A protein surface that mixes greasy side chains with amides and charges sets a binder two tasks: covering the nonpolar atoms, and compensating any polar groups it strips of water. The site here, formed by helices, strands and loops of a DUF1307 domain-containing protein from Klebsiella oxytoca, is such a surface. All structures and binding outcomes below come from computation, with nothing measured.

The target sequence is: MRSTARLKPLFVALFLCASLASCDKNEDKTFVQKIAESDAPEQHQTFTNNLNGVDVKITYYYKGDVVLRQTAENTLPYDVLAAKNKEHARMIIEQIAGAYRETEGVSDVIEYFDDRASEHMTIDFSKAKISELCKLPGINITDCSGKYLSMARSERLILKDGFKAVE

The starting binder, a nanobody, is: QVQLVETGGGLVQPGGSLRLSCTASGYPIDYAIMNWVRQAPGKGLEWLSGITGGEGKTYYVDSVKGRFTISRDNAKNTLYLQMNSLQPDDTAVYFCARLDVGSYGQLPFYWGQGTQVTVSS

Folding the sequences together gives this model.
Amino acid sequence: MRSTARLKPLFVALFLCASLASCDKNEDKTFVQKIAESDAPEQHQTFTNNLNGVDVKITYYYKGDVVLRQTAENTLPYDVLAAKNKEHARMIIEQIAGAYRETEGVSDVIEYFDDRASEHMTIDFSKAKISELCKLPGINITDCSGKYLSMARSERLILKDGFKAVE
Amino acid sequence: QVQLVETGGGLVQPGGSLRLSCTASGYPIDYAIMNWVRQAPGKGLEWLSGITGGEGKTYYVDSVKGRFTISRDNAKNTLYLQMNSLQPDDTAVYFCARLDVGSYGQLPFYWGQGTQVTVSS
């Protein structure tokens, strides 16, 4: 007669497990995800430069000091890449885009014209892991063990490199 | 700051082989996309080959595929180009080049000073 009494406590335990599952959801969120969901106002800042013949437009989207997303809009003339034609340019550019597209939180959309390519890259820091971003070509993150990309530091570095703030 | 120095060029007879080296300083190449580019006398720049960071996927233009091999040694921070079956049309200054993209997005190639390869019968 003890087996029927055990089933009743088991049902109570199942309700408690459901409550515990709800409590675990906040512990699964990253620091950046928690900041993204906060009531802090989201801001953005855009910087432009011409780097060795490439027009570059970088926009950071942030709350406080925490960058949530970064976009890059690049114009890449084929002759600056030493590409003889669109086919060679695609081979060069797709080396980078392939690695980016394989990385969670990173997208890279490219349109190829007769003499240039237009690139739109996005890093979503709520999805991307900084340690994995550090493995990508050309991603210059100084703290690969850090929890977030600092807006204040990013602004200092990009201005030091000759970019101009636009808005 | 990144510096790239190419070595290993020289004079070789048709059908011969050379191995070019490019030593980088100021940044590890193991995450970078590294490339070989050449410029023949009186001609524009020609991209030849690239190697990605990490797993090291390789890419070649058709004119050198099967004859040239790109590789890297991350411990030595050095990029290589093994060139076999060289022909007079391969005569050029050879440059290693790094495409570097920071938090700024994609950047253009950074160039070394180049090394001369001459294939002469």
């Amino acid at each position: 007669m003890r087996s029927t009494a055990r089933l009743k406590p088991l049902f109570v335990a199942l309700f408690l497990c459901a409550s515990l599952a709800s409590c675990d959801k906040n512990e699964d969120k990253t620091f950046v995800q928690k900041i993204a969901e906060s009531d802090a106002p989201e801001q953005h800042q855009t910087f432009t430069n011409n780097l060795n013949g490439v027009d570059v437009k970088i926009t950071y989207y942030y709350k406080g000091d925490v960058v949530l997303r970064q976009t890059a809009e690049n114009t890449l003339p084929y002759d600056v890449l030493a590409a003889k034609n669109k086919e060679h340019a695609r081979m060069i550019i797709e080396q980078i885009a392939g690695a980016y597209r394989e990385t969670e939180g990173v997208s890279d959309v490219i349109e190829y014209f007769d003499d240039r390519a237009s690139e739109h890259m996005t890093i979503d820091f709520s999805k991307a892991k900084i340690s994995e971003l550090c493995k990508l070509p050309g991603i210059n993150i100084t703290d690969c063990s850090g929890k977030y990309l600092s807006m204040a530091r990013s602004e200092r570095l990009i201005l030091k490199d000759g970019f101009k703030a636009v808005e | 700051q990144v510096q790239l120095v190419e070595t290993g060029g020289g004079l070789v007879q048709p059908g011969g082989s050379l191995r070019l080296s490019c030593t980088a300083s100021g940044y590890p190449i193991d995450y970078a996309i590294m490339n070989w580019v050449r410029q023949a006398p009186g001609k524009g720049l020609e991209w030849l080959s690239g190697i990605t960071g990490g797993e090291g996927k390789t890419y070649y233009v058709d004119s050198v595929k099967g004859r040239f091999t790109i590789s890297r040694d991350n411990a030595k921070n050095t990029l290589y180009l093994q060139m076999n079956s060289l022909q007079p049309d391969d005569t050029a200054v050879y440059f290693c080049a790094r495409l570097d993209v920071g938090s700024y997005g994609q950047l253009p190639f950074y160039w070394g000073q180049g090394t001369q390869v001459t294939v002469s019968s």

Numbering is sequential along each chain and follows no antibody scheme. Each step alters the running best, initially the starting binder.

Step 1 is p.Ala32Ser in CDR1, and predicted binding moves downward. The binder's Ala32 has no stable contact with the target, and the serine variant cannot be placed reliably, so contacts do not explain the loss.

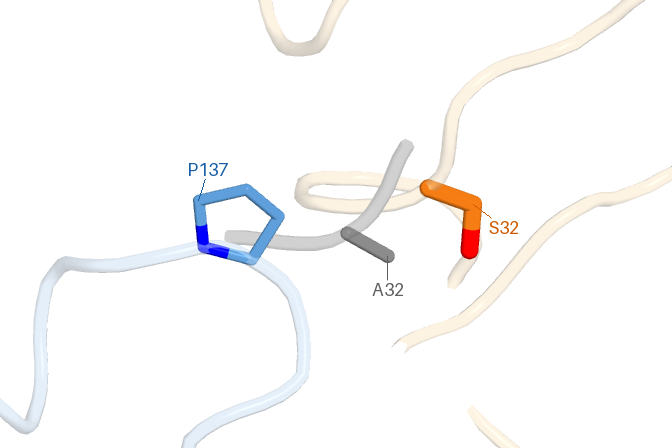
The p.Ala32Ser site near target Pro137, with the old side chain gray, the new one orange and target residues blue. Each close-up shows one of several predicted models, with close polar atoms joined by dashes; the text goes by what most predictions agree on, which may be fewer bonds.

Step 2 is p.Gly50Ser/p.Gly105Trp, and the variant's predicted affinity decreases. Gly50 in CDR2 grazes target Gln95, while Gly105 in CDR3 grazes target Asn74 and Met121. No dependable pose emerges afterward. Crowding or lost backbone freedom could be responsible, at either position.

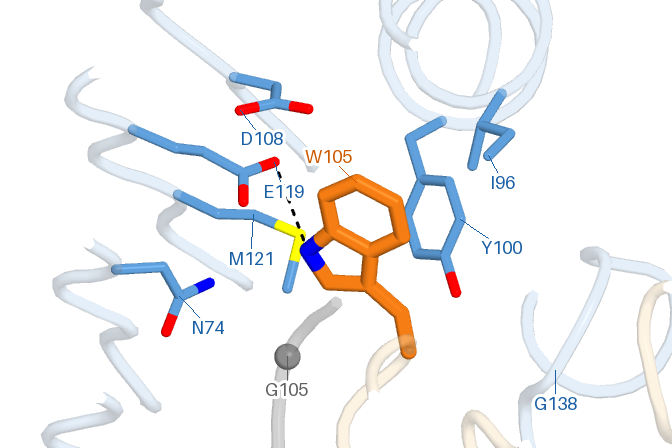
The p.Gly105Trp substitution among target residues including Asn74, Tyr100 and Met121.

Step 3, p.Asn35Thr in CDR1, gives a complex predicted to be looser than with the running best. The binder's Asn35 just reaches target Gln95, and the variant's placement is uncertain. Threonine, branched and lacking an amide, may be a poorer partner for that glutamine.

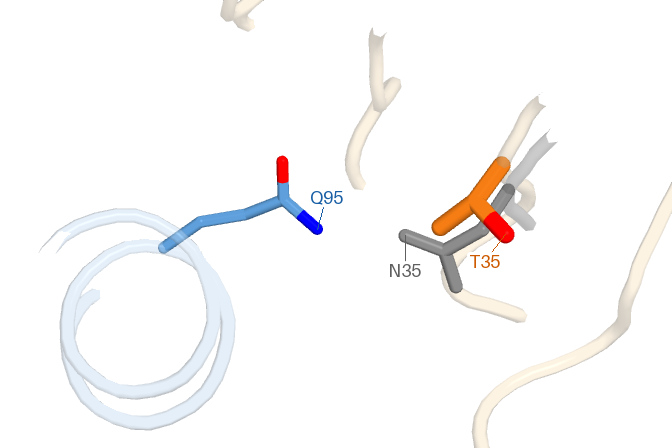
The p.Asn35Thr substitution beside target Gln95.

Step 4, p.Tyr59Gly in CDR2, sends predicted binding downward. The tyrosine lies against target Gln95, and without it the binder finds no convincing pose. Glycine presumably leaves that surface uncovered.

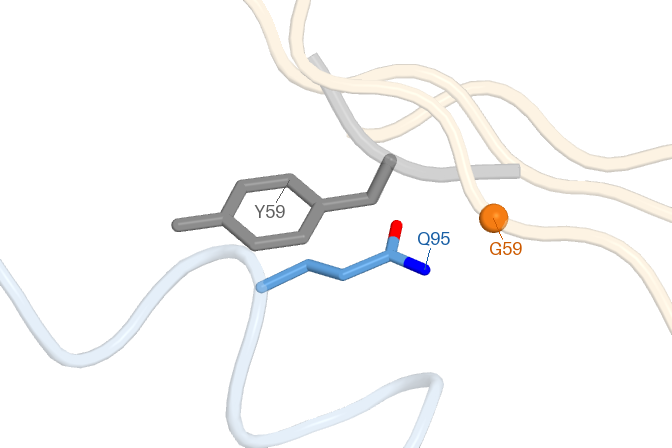
The p.Tyr59Gly site with target Gln95.

Step 5 is p.Ile33Pro/p.Ser103Ile, and predicted affinity increases greatly. In CDR1, Pro33 meets the same target residues as isoleucine did: Gln95, Ile96 and Pro137. In CDR3, position 103 trades a backbone hydrogen bond to target Gln70 for glancing contact with target Gly138 and Asn140. The binder's Tyr59 also gains target Met91. Proline may steady CDR1, although this step alone cannot divide the credit. Both substitutions enter the running best.

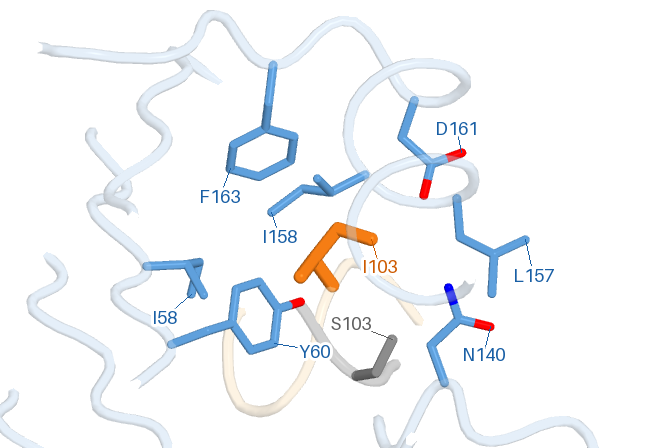
The p.Ser103Ile site near target Asn140, Asp161 and Phe163, with the old binder overlaid on the new pose.

Step 6, p.Pro33Asp, yields a complex expected to be far looser. Proline's packing against target Gln95, Ile96 and Pro137 gives way to an unreliable pose. Burying a carboxylate on this largely nonpolar patch would probably cost it water without supplying a countercharge.

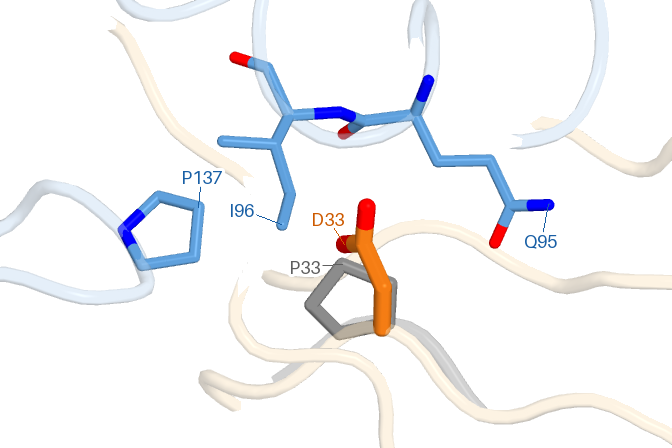
The p.Pro33Asp variant laid onto the earlier pose, beside target Gln95, Ile96 and Pro137.

Step 7 is p.Met34Phe/p.Leu99Gln, and the predicted direction is downward. Either residue at CDR1 position 34 only brushes target Gln95. In CDR3, Gln99 keeps leucine's contact with target Ile96 and hydrogen-bonds to the backbone of target Ile92. Binder Ile103 gains target Gln70, while binder Pro33 loses target Pro137. The new bond may not repay the burial of an amide, but neither substitution is tested alone.

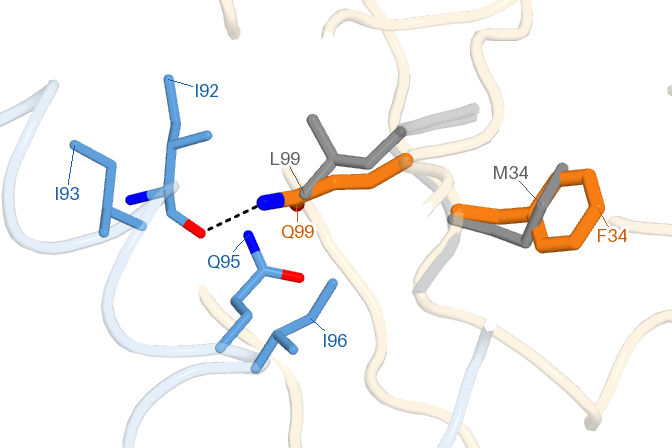
The p.Met34Phe/p.Leu99Gln pair with target Ile92, Ile93, Gln95 and Ile96.

Step 8 is p.Ile103Ser, and computed affinity increases. Isoleucine skims target Gly138 and Asn140, serine skims target Tyr100 and Gly138, and binder Pro108 loses target Leu51, none of which clearly explains the gain. This variant becomes the running best. It differs from the start only by Pro33, so the benefit in step 5 can now be assigned to proline.

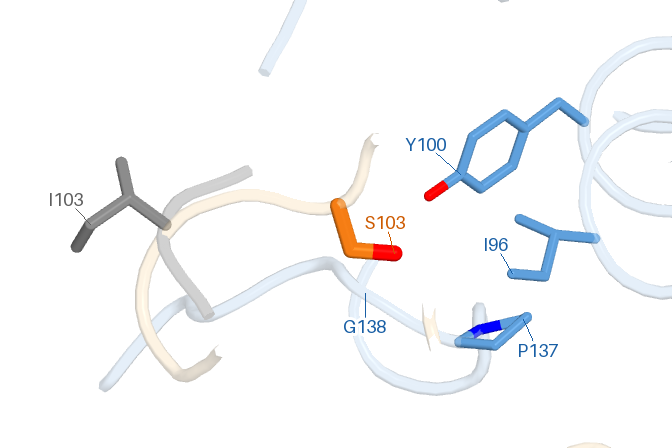
The p.Ile103Ser site near target Tyr100 and Gly138, with the old binder overlaid on the new pose.

Step 9, p.Val101Phe in CDR3, gives a modelled complex about as tight as the running best's. Valine rests on target Leu76, whereas phenylalanine reaches target Ile93, Ile96 and Glu119 and makes a backbone hydrogen bond to target Tyr100. There seems to be room for a ring but no reward for it, and valine stays.

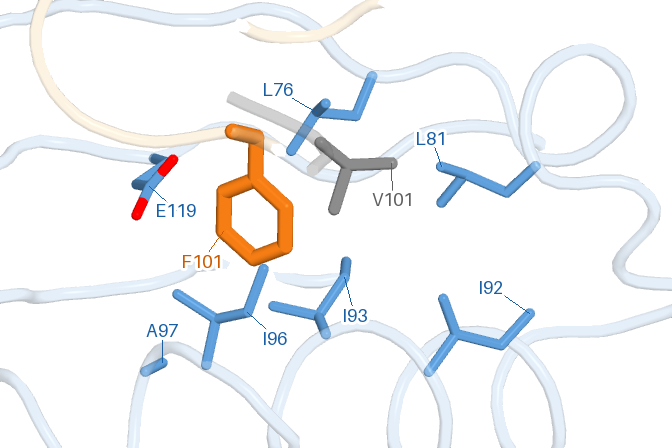
The p.Val101Phe substitution among target Leu76, Ile93, Ile96 and Glu119.

Step 10, p.Tyr59Ser, moves predicted binding sharply downward. The tyrosine covers target Met91 and Gln95, while serine holds no lasting contact. Together with step 4, this suggests that the target helix needs a broad side chain against it, which a hydroxyl on a short stalk cannot supply.

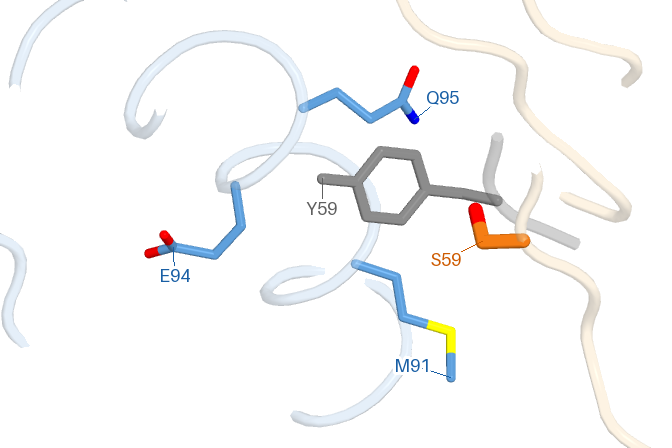
The p.Tyr59Ser substitution beside target Met91, Glu94 and Gln95.

Step 11 is p.Gly102Pro in CDR3, and predicted affinity is maintained. Proline preserves glycine's backbone hydrogen bond to target Asn74 and adds packing with target Leu51 and Val56. Binder Glu46 gains target Lys84, but binder Tyr104 loses target Phe163. These changes may cancel, and glycine is retained.

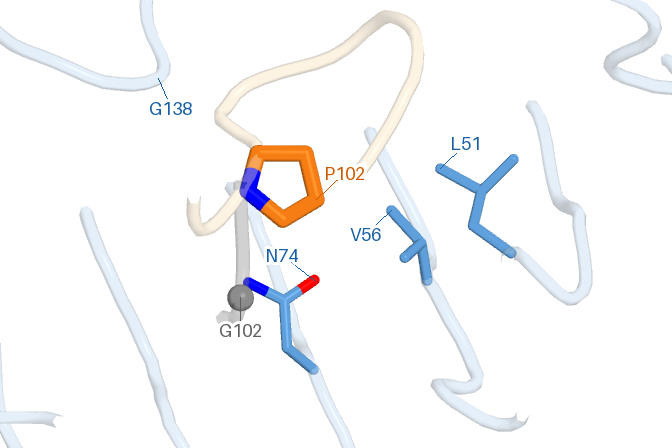
The p.Gly102Pro site near target Leu51, Val56 and Asn74, with the old binder overlaid on the new pose.

Step 12, p.Pro33Ser/p.Phe109Tyr, is predicted to loosen the complex. Binder Ser33 touches and hydrogen-bonds to target Gln95 but gives up proline's contacts with target Ile96 and Pro137. In CDR3, Phe109 lies against target Val80 and Leu81; tyrosine keeps only the leucine, adding a hydrogen bond to its backbone. Binder Val101 and Ser103 pick up target Pro137 and Asn140, respectively. Exchanging nonpolar contact for hydrogen bonds appears unprofitable here, though either substitution could be responsible.

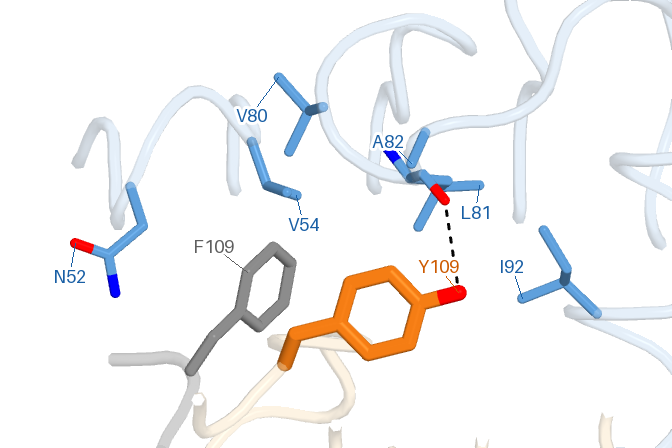
The p.Phe109Tyr substitution with target Val80, Leu81 and Ile92.

Step 13, p.Tyr31Ala in CDR1, leaves predicted binding roughly level. Alanine gives up tyrosine's contact with target Lys135, while binder Val101 gains target Pro137. This ring seems dispensable, but the running best is unchanged.

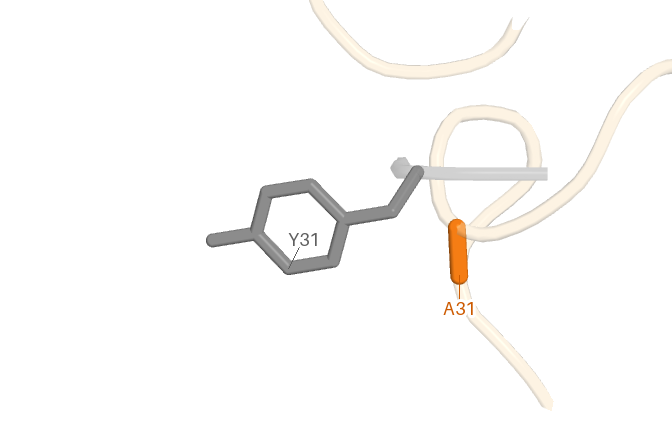
The p.Tyr31Ala site, with the old binder overlaid on the new pose and no target residue near enough to draw.

Step 14 is p.Tyr104Ser/p.Pro108Ser in CDR3, and expected affinity holds about steady. Binder Tyr104 spans target Ile58, Ile158 and Phe163, of which serine retains only the last. Binder Pro108 has no persistent contact, and its replacement grazes target Asn52. Binder Val101 gains target Pro137, and binder Ser103 hydrogen-bonds to target Asp161. A neutral pair need not mean two neutral substitutions, and this pair is not carried forward.

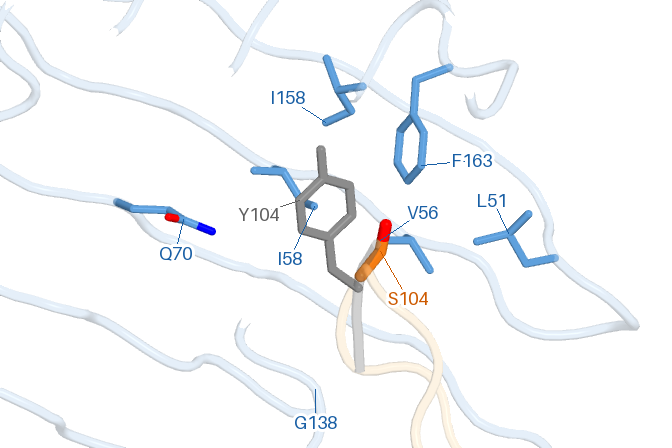
The p.Tyr104Ser substitution facing target Ile58, Ile158 and Phe163.

Step 15, p.Gln106Pro in CDR3, gives a complex predicted to be about as tight as before. Glutamine has no consistent partner, whereas proline settles against target Ile96 and Glu119, and binder Pro108 gains target Asn52. The contacts do not explain why this extra packing brings no advantage. Glutamine stays.

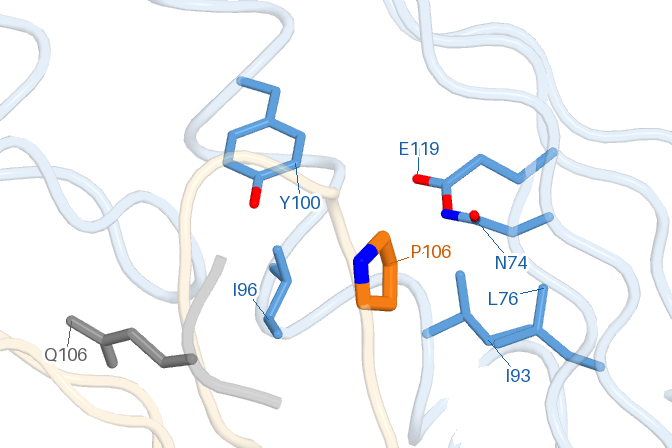
The p.Gln106Pro site near target Ile96 and Glu119, with the old binder overlaid on the new pose.

Step 16 is p.Pro108Ser alone, and predicted binding moves upward. Serine only brushes target Leu81, where proline had no stable contact. However, binder Val101 now meets target Pro137, and binder Ser103 lies against target Asn140 with a hydrogen bond between their backbones. Releasing proline's constraint may let CDR3 settle more favorably. The variant becomes the running best, and it suggests that losing Tyr104 offset this benefit in step 14.

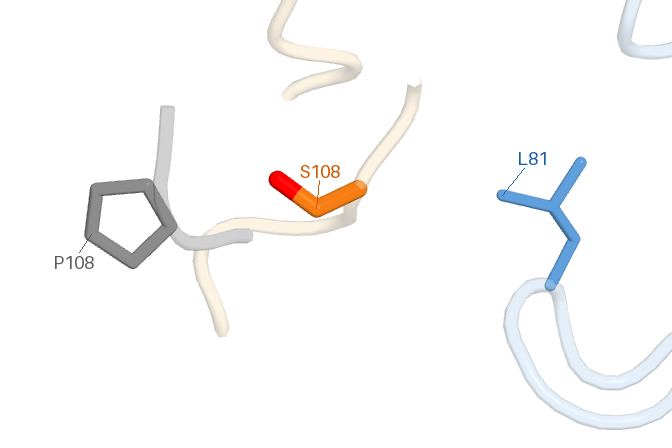
The p.Pro108Ser site near target Leu81, with the old binder overlaid on the new pose.

Step 17 is p.Asn35Gln, and modelled affinity is essentially maintained. Both amides hydrogen-bond to target Gln95, although with the longer one binder Leu99 loses that glutamine and binder Val101 loses target Ile96. Alongside step 3, this hints that the amide matters more than its exact reach. Asparagine is kept.

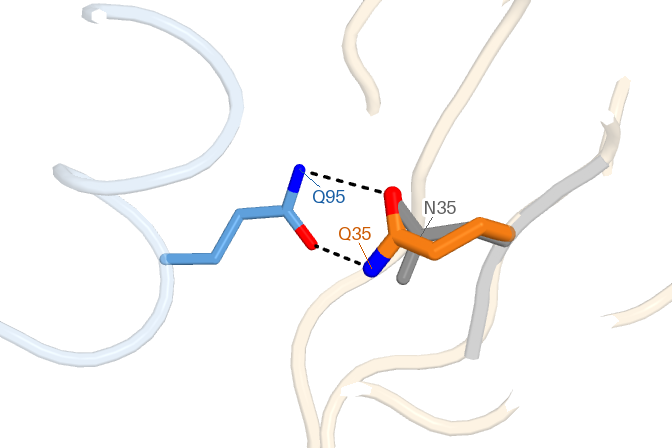
The p.Asn35Gln substitution beside target Gln95.

The best design overall is that of step 16. It carries p.Ile33Pro/p.Pro108Ser, has a confidently modelled interface, and is predicted to bind far better than the start.

Its sequence is: QVQLVETGGGLVQPGGSLRLSCTASGYPIDYAPMNWVRQAPGKGLEWLSGITGGEGKTYYVDSVKGRFTISRDNAKNTLYLQMNSLQPDDTAVYFCARLDVGSYGQLSFYWGQGTQVTVSS

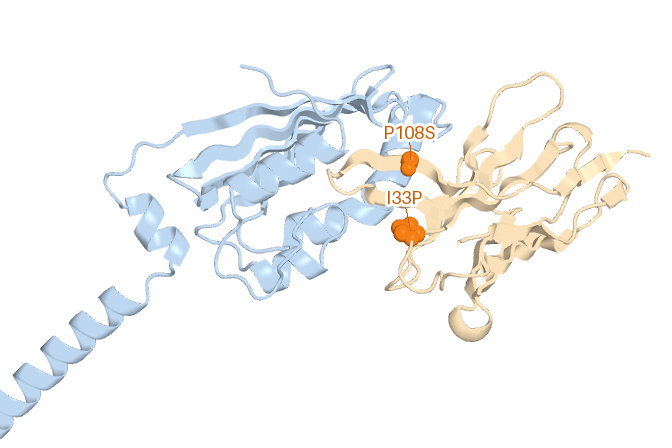
The whole final complex, with the target pale blue, the binder pale orange and side chains that differ from the start as orange spheres.

The predictions favor a binder that covers the target's helical stretch from Met91 to Ile96 with proline at position 33, a broad ring at 59 and an amide at 35 to partner target Gln95. In the final model, framework Trp47 adds packing and a backbone hydrogen bond to target Ala82, though no step tests it. Nonpolar CDR3 residues at 99, 101, 107 and 109 cover the patch around target Leu81, Ile92 and Ile96. Binder Tyr104 reaches target Ile58, Ile158 and Phe163 while hydrogen-bonding to target Asn140 and Asp161. Serine is preferred to isoleucine at binder position 103 and to proline at 108.

On the binder, the predictions argue against aspartate at 33, small residues at 59, threonine at 35 and serine at 32. Less certainly, because they come in pairs, they also discourage enlarging the glycines at 50 and 105 or adding polarity at 99 and 109. An additional contact or hydrogen bond does not by itself improve predicted binding to this target.